# Side-chain chemistry at a nanobody interface with NADH-flavin reductase

The site considered here, on an NADH-flavin reductase from Betaproteobacteria, posed a mixed chemical problem. Built largely from loops, it set hydrophobic side chains beside acidic ones and exposed backbone, and a binder had to accommodate all three. However plausible, the structures and binding effects described here were computed, not measured.

Target sequence: MVVGGAGSLEVAPGVQLVDTPEFPEQWKASALGAREALNLLRAETELNWTLLSPSAMLQPGQRTGQFRLGKDQLLVDAEGNSHISVEDYAVAMIDELEKGEHPRSRFTVGY

Starting nanobody: QVQLVESGGGPVEAGGSLRLSCAASGRTAYINRMAWFRQAPGKEREFLSVLVTLIDRTSIADSVKGRFTMSRDPAKITVYLQMNGLKPEDTAVYYCAADLNYFLSRASDPAAYGDWGQGTQVTVSS

The predicted pose of the binder on its target:
């Protein structure tokens, strides 16, 4: 299980979050590195990897157990904000460790 | 950078209807939200409605709920504001705004939006 970044999630067909004009410059190098790490994992043929990308904002909050899962598209709430608490990100990670529903793939979590 | 052009404003009698349009051009694939605001003379900009493009969902401010409706043209980056039951208090410059940011900000906050149209005047006579 790998902790992923949100930068490689798509906001439109073929358009990734890290490539949007408003993506914070201070985060760009690490987001590009996380995108490359995912690219390397996708070439893996022997390891049973899973990568969980957070939403664009990953912050301390509350453990609610109420969230959505996605694949390669950025999740946004009804106001257009992409966010998940650290606590619920951890719930989604533990759920996947127990269930194994995303073998050799990236998934994402958000409200 | 997104360019926004509003149209459809003008004089209208109280109780009447208008449909405003906002056409977007430029980096439209990056738009997260498109919103309608209005500003009456001497007042701050008032949030009216927002479209969240990724989920194709609209929301409307409580102050105009039931009278105003936001919609989009599925074939174009154009949004509309249908205004029914217009009152003299609705007289204002109506603005279209776009936001290319997916990080936390309130959709009702004008500071969330980086691109604005020139506005279109709506004048409601009694």
């Amino acid at each position: 299980m790998v902790v992923g970044g949100a930068g490689s999630l798509e906001v439109a067909p073929g358009v990734q979050l890290v490539d949007t004009p408003e993506f914070p410059e201070q985060w760009k190098a690490s987001a590009l590195g996380a995108r490359e790490a995912l690219n390397l994992l996708r070439a893996e043929t022997e390891l049973n990897w899973t990568l969980l990308s957070p939403s664009a904002m990953l912050q301390p909050g509350q453990r609610t157990g109420q969230f959505r899962l996605g694949k390669d598209q950025l999740l946004v709430d009804a106001e257009g904000n992409s966010h998940i608490s650290v606590e619920d990100y951890a719930v989604a990670m533990i759920d996947e460790l127990e269930k194994g529903e995303h073998p050799r793939s990236r998934f994402t979590v958000g409200y | 950078q997104v360019q926004l052009v509003e149209s459809g404003g003008g004089p209208v009698e109280a109780g009447g209807s208008l449909r405003l349009s906002c056409a977007a051009s430029g980096r439209t694939a990056y738009i997260n939200r498109m919103a309608w605001f209005r500003q009456a003379p001497g007042k701050e900009r008032e949030f009216l409605s927002v479209l969240v493009t990724l989920i194709d969902r609209t929301s409307i401010a409580d102050s105009v709920k039931g009278r105003f409706t936001m919609s989009r043209d599925p074939a174009k980056i154009t949004v509309y504001l249908q205004m029914n039951g217009l009152k003299p208090e609705d007289t204002a410059v109506y603005y279209c705004a776009a936001d290319l940011n997916y990080f936390l900000s309130r959709a009702s906050d004008p500071a969330a939006y980086g691109d604005w149209g020139q506005g279109t005047q709506v004048t409601v006579s009694s």

Numbering runs sequentially along each chain rather than following an antibody scheme. Every swap was made in the binder, and each candidate was compared with the working design, the best found up to that point.

## 1. R27K+Y102F+F103N

Binder Arg27 grazed target Pro21. In CDR3, Tyr102 lay against target Val11, Leu17 and Leu74 and paired backbones with Ser82, while Phe103 contacted target Phe23, Pro24, Trp27, Ala56 and Met57. Carrying R27K+Y102F+F103N, the binder was predicted to attach less firmly. Lys27 still grazed the target, Phe102 kept its packing but lost the backbone pairing, and Asn103 left the hydrophobic patch. That vacancy was a plausible cause, though not an isolated one.

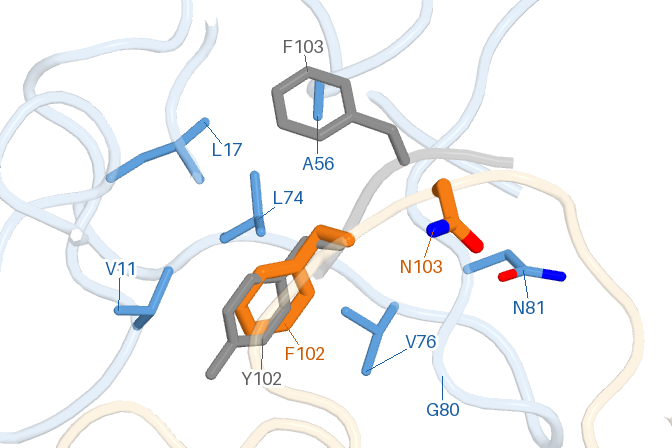
Y102F+F103N near target Val11, Leu17, Leu74 and Asn81, with old side chains gray, new ones orange and target residues blue. Dashes in these pictures mark polar contacts in a single prediction; the text goes by what most predictions agree on, which may be fewer bonds.

## 2. N32Q+V52K+F103S

Binder Asn32 hydrogen-bonded to the backbone of target Gly80, Val52 rested on target Glu79 and Gly80, and Phe103 covered the hydrophobic patch. Predicted binding after N32Q+V52K+F103S was much weaker. No reliable pose emerged, so blame could not be assigned.

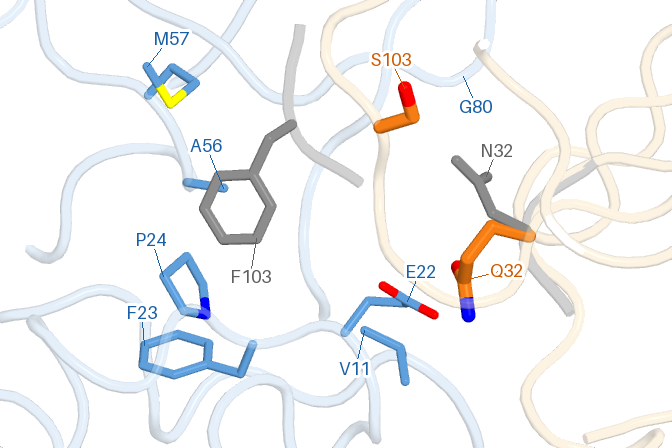
N32Q+F103S overlaid on the earlier pose, near target Phe23, Met57 and Gly80.

## 3. N32I+R33F+I55P

Binder Asn32 and Arg33 bonded to the target backbone at Gly80 and Glu79, and Ile55 touched target Val76. Modelled binding after N32I+R33F+I55P deteriorated sharply. The pose was uncertain, but neither Ile nor Phe could have supplied those side-chain hydrogen bonds.

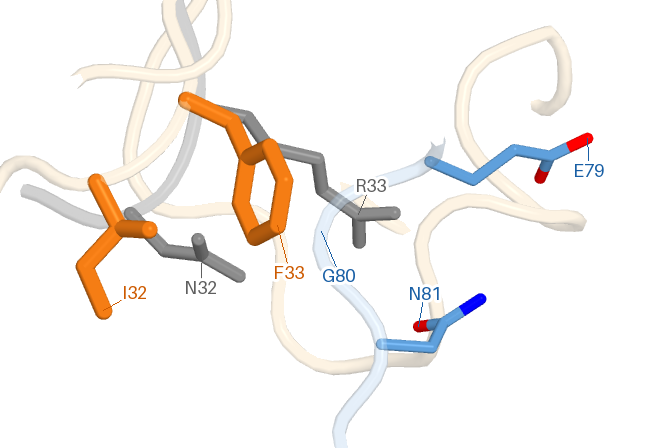
N32I+R33F overlaid on the earlier pose, beside target Glu79, Gly80 and Asn81.

## 4. F103Y

This swap added a hydroxyl to the binder ring that lay among target Phe23, Pro24, Trp27, Ala56 and Met57. Per the model, binding moved neither appreciably up nor down, and the starting design was retained. Tyr103 kept these contacts except Phe23, and binder Leu104 gained a backbone bond to target Asn81. The patch apparently accepted either ring.

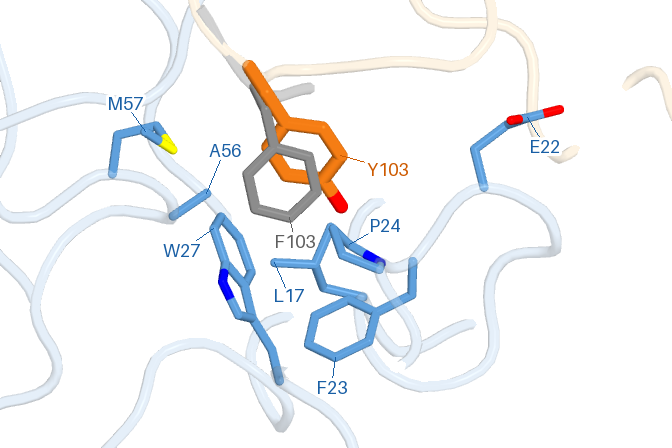
F103Y among target Phe23, Pro24, Trp27 and Met57.

## 5. V52I+A107K

Binder Val52 rested on target Glu79 and Gly80, and the backbone of Ala107 bonded to that glutamate. Under V52I+A107K, predicted affinity moved upward, and this candidate became the working design. Ile52 kept the same partners, while Lys107 added packing and a salt bridge to Glu79. Charge pairing may have outweighed the packing lost by binder Ile55 and Arg57, although neither swap was tested alone.

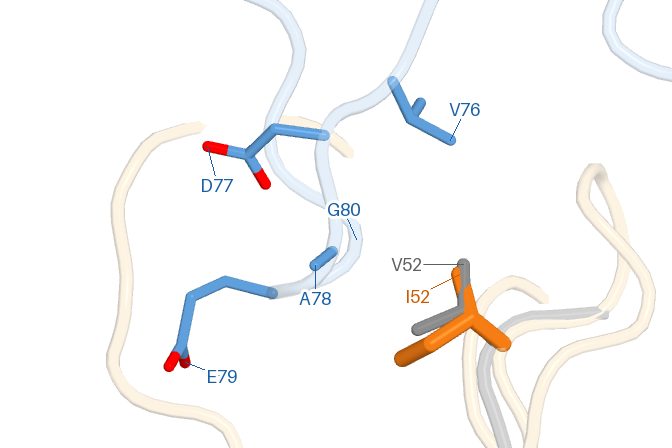
V52I beside target Glu79 and Gly80.

## 6. L54Q+F103I+S105T

Binder Leu54 contacted target Val11, Gln73, Leu74 and Val76, Phe103 occupied its patch, and the Ser105 backbone bonded to target Asn81. With L54Q+F103I+S105T, the binder was expected to attach far less firmly. Thr105 kept its bond and Gln54 gained one to the target's Leu74 backbone, but Gln54 packed only against Val76, and Ile103 missed target Phe23 and Ala56. Thinner hydrophobic coverage was the likely cost.

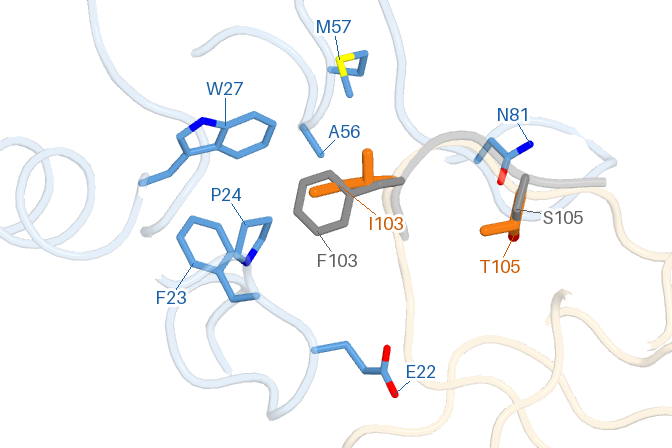
F103I+S105T near target Phe23, Trp27, Met57 and Asn81.

## 7. S105D

Binder Ser105 held target Asn81 through its backbone. Computed binding after S105D was much weaker. Asp105 still bonded to Asn81, but no longer through its backbone, and binder Tyr102 lost its pairing with target Ser82. A carboxylate near the acidic target loop bearing Asp77 and Glu79 may have displaced CDR3.

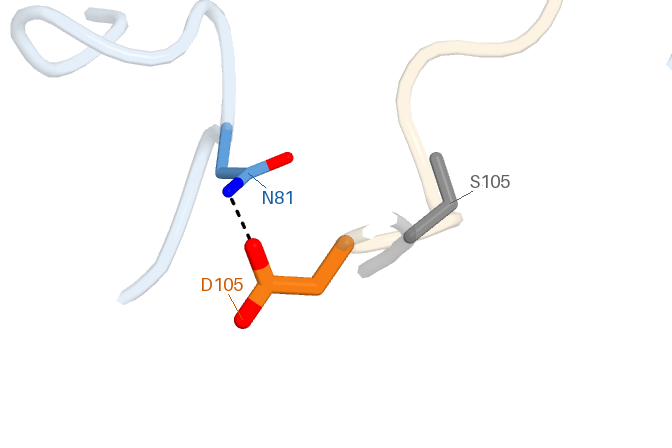
S105D beside target Asn81.

## 8. Y30F+T53R+S105G

Binder Tyr30 lay on target Val15, Thr20 and Pro21, Thr53 had no steady partner, and Ser105 bonded to target Asn81. Predicted binding after Y30F+T53R+S105G improved, and all three swaps were carried forward. Phe30 additionally touched target Asp19, Arg53 bonded to the target's Val11 backbone, and Gly105 preserved the Asn81 bond. Binder Arg33 also reached target Asn81, and Phe103 reached target Leu17, suggesting a closer fit to which any of the swaps could have contributed.

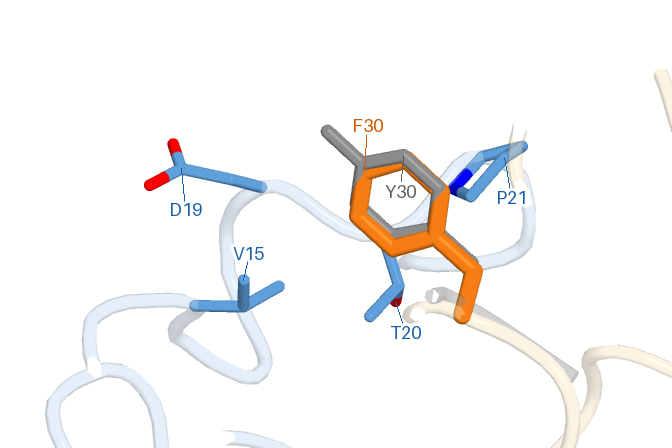
Y30F against target Val15, Asp19, Thr20 and Pro21.

## 9. I52H+F103M

Binder Ile52 covered target Glu79 and Gly80, while Phe103 spanned the hydrophobic patch. In the model, binding after I52H+F103M moved steeply downward. His52 bonded to the Glu79 backbone but left Gly80, and binder Lys107 lost its backbone bond to Glu79. Met103 missed target Leu17 and Trp27, perhaps because a flexible chain could not replace a broad ring.

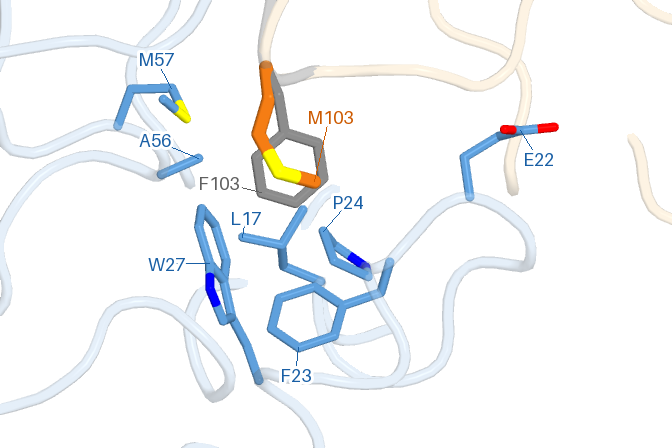
F103M among target Leu17, Phe23, Trp27 and Met57.

## 10. G105M

Binder Gly105 bonded to target Asn81 through its backbone. Under G105M, computed affinity moved downward. The bond survived, so the contacts offered no explanation; the turn may simply have preferred a small residue.

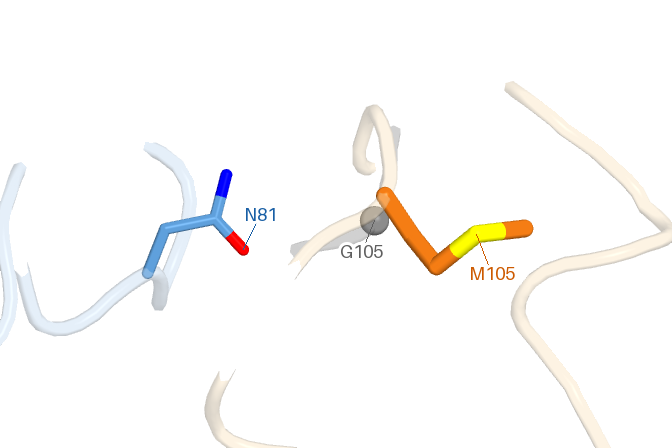
G105M beside target Asn81.

## 11. I55F+R57Y

In CDR2, binder Ile55 only brushed target Val76, Asp77 and Ala78, and Arg57 had no persistent contact. Carrying I55F+R57Y, the binder was predicted to attach far less firmly. No dependable pose was found, and the sparse original contacts did not explain so large a loss.

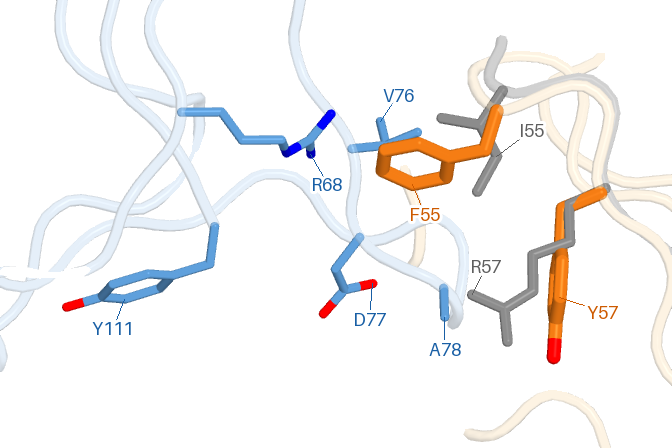
I55F+R57Y overlaid on the earlier pose, near target Val76, Asp77 and Ala78.

## 12. F30Y+R33M

Binder Phe30 contacted target Val15, Asp19, Thr20 and Pro21, and Arg33 bonded to target Asn81 and the Glu79 backbone. Modelled binding after F30Y+R33M was much weaker. Tyr30 lost Asp19, Met33 made neither hydrogen bond, and binder Lys107 lost its backbone bond to Glu79. Because earlier working designs had accommodated Tyr30, losing the arginine was the likelier cause.

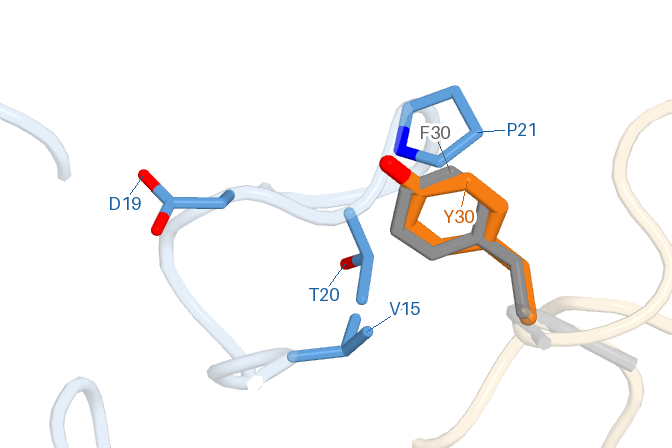
F30Y against target Val15, Asp19, Thr20 and Pro21.

## 13. N32L+L54F+Y102E

Binder Asn32 bonded to target Gly80, while Leu54 and Tyr102 shared target Val11 and Leu74. Predicted binding after N32L+L54F+Y102E deteriorated severely. No credible pose remained, though removing a hydrogen-bond donor and placing charge against a hydrophobic surface were both plausible liabilities.

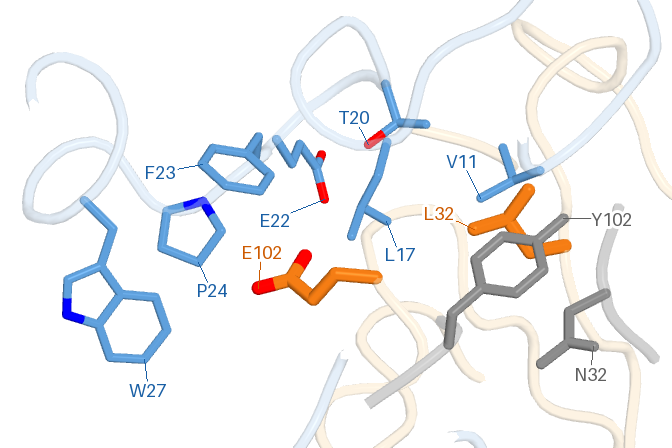
N32L+Y102E near target Val11, Leu17 and Thr20.

## 14. Y102A

This swap removed the binder ring lying on target Val11, Leu17 and Leu74, at the residue that paired backbones with Ser82. Per the model, binding moved far downward. Ala102 made no steady contact, binder Phe103 lost target Phe23 and Pro24, and binder Arg53 lost its bond to Val11. The tyrosine therefore seemed to position other residues as well as to pack.

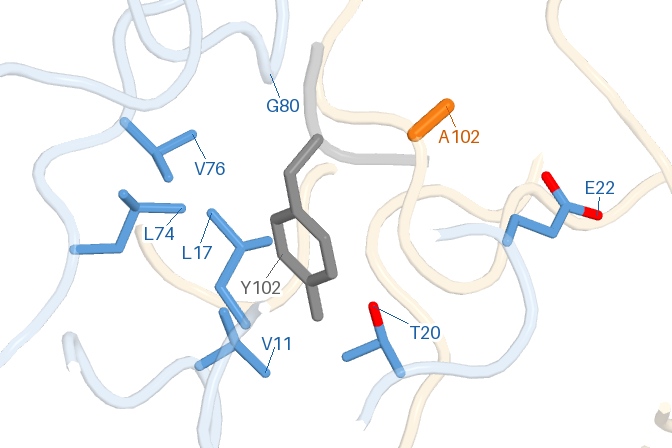
Y102A near target Val11, Leu17 and Leu74.

## 15. F103Y+G105D

Binder Phe103 filled the hydrophobic patch, and Gly105 bonded to target Asn81. Under F103Y+G105D, expected affinity dropped steeply. The pose was unresolved, but the earlier single swaps implicated Asp105, since Tyr103 alone had been neutral.

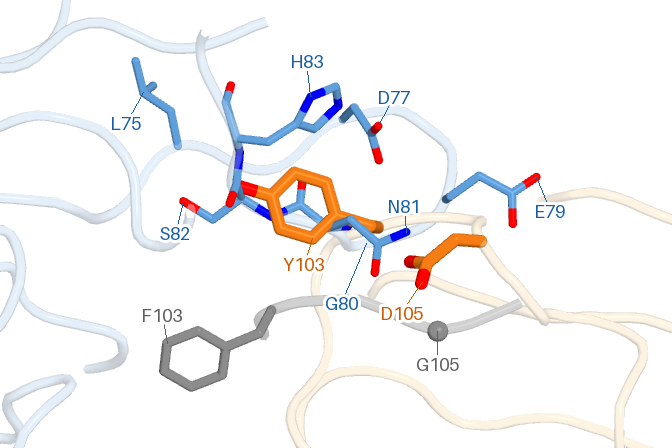
F103Y+G105D overlaid on the earlier pose, near target Asp77, Glu79 and Asn81.

## 16. I52V+L54I+N101H

Binder Ile52 contacted target Glu79 and Gly80, Leu54 contacted target Val11, Leu74 and Val76, and Asn101 touched target Glu22. With I52V+L54I+N101H, the binder was predicted to hold far less firmly. His101 retained Glu22, but Val52 lost Glu79, Ile54 lost Leu74, and binder Arg33 released target Asn81. Small changes in shape may have had a cumulative cost.

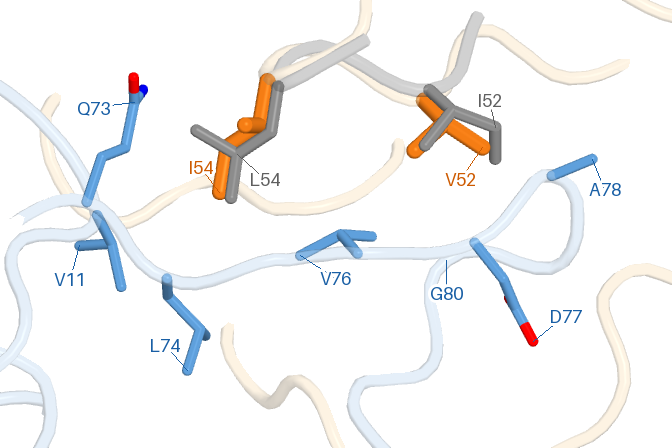
I52V+L54I near target Val11, Leu74, Val76 and Gly80.

## 17. L104K

Binder Leu104 by now only grazed target Asn81. Predicted binding after L104K was stronger, and the swap was kept. Lys104 made a backbone bond to Asn81, but a similar bond had accompanied F103Y without benefit. Added positive charge near the acidic loop may have helped, although no new salt bridge appeared.

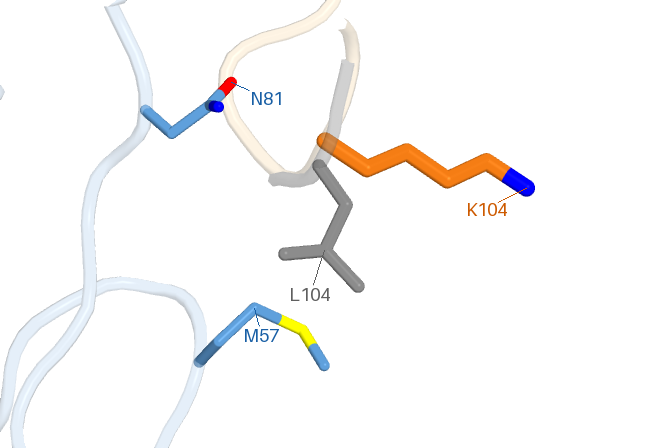
L104K near target Met57 and Asn81.

## What the predictions favored

The best design carried Y30F+V52I+T53R+L104K+S105G+A107K. It was predicted to bind far better than the starting nanobody, with a confidently modelled interface.

Final sequence: QVQLVESGGGPVEAGGSLRLSCAASGRTAFINRMAWFRQAPGKEREFLSVLIRLIDRTSIADSVKGRFTMSRDPAKITVYLQMNGLKPEDTAVYYCAADLNYFKGRKSDPAAYGDWGQGTQVTVSS

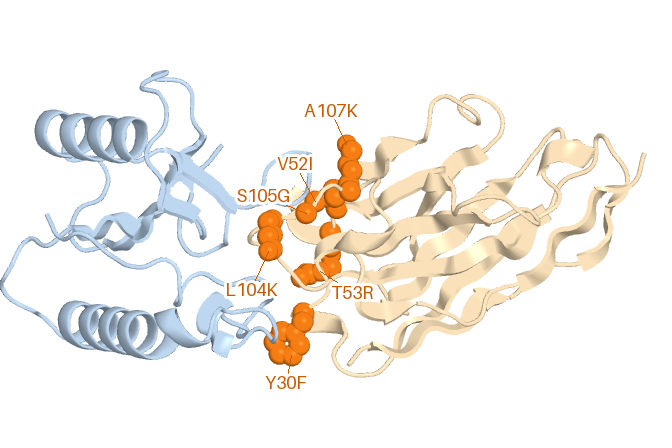
The final complex, with the target pale blue, the binder pale orange and side chains differing from the start as orange spheres.

On the target's hydrophobic surface, the predictions favored two binder aromatics: Tyr102 against Val11, Leu17 and Leu74, and Phe103, or comparably Tyr, against Pro24, Trp27 and Met57. Binder Phe30, Ile52 and Leu54 supplied the surrounding packing, with Arg53 bonding to the target backbone.

Along the target loop from Glu79 to Asn81, the predictions favored hydrogen-bond donors and positive charge: binder Asn32, Arg33, Lys104 and Lys107, with a small, uncharged residue at 105. They disfavored Ala at 102 and Asp or Met at 105. Less certainly, because the swaps came in groups, they also disfavored non-aromatic residues at 103, hydrophobic replacements at 32 and 33, departures from Leu54, and aromatics at both 55 and 57.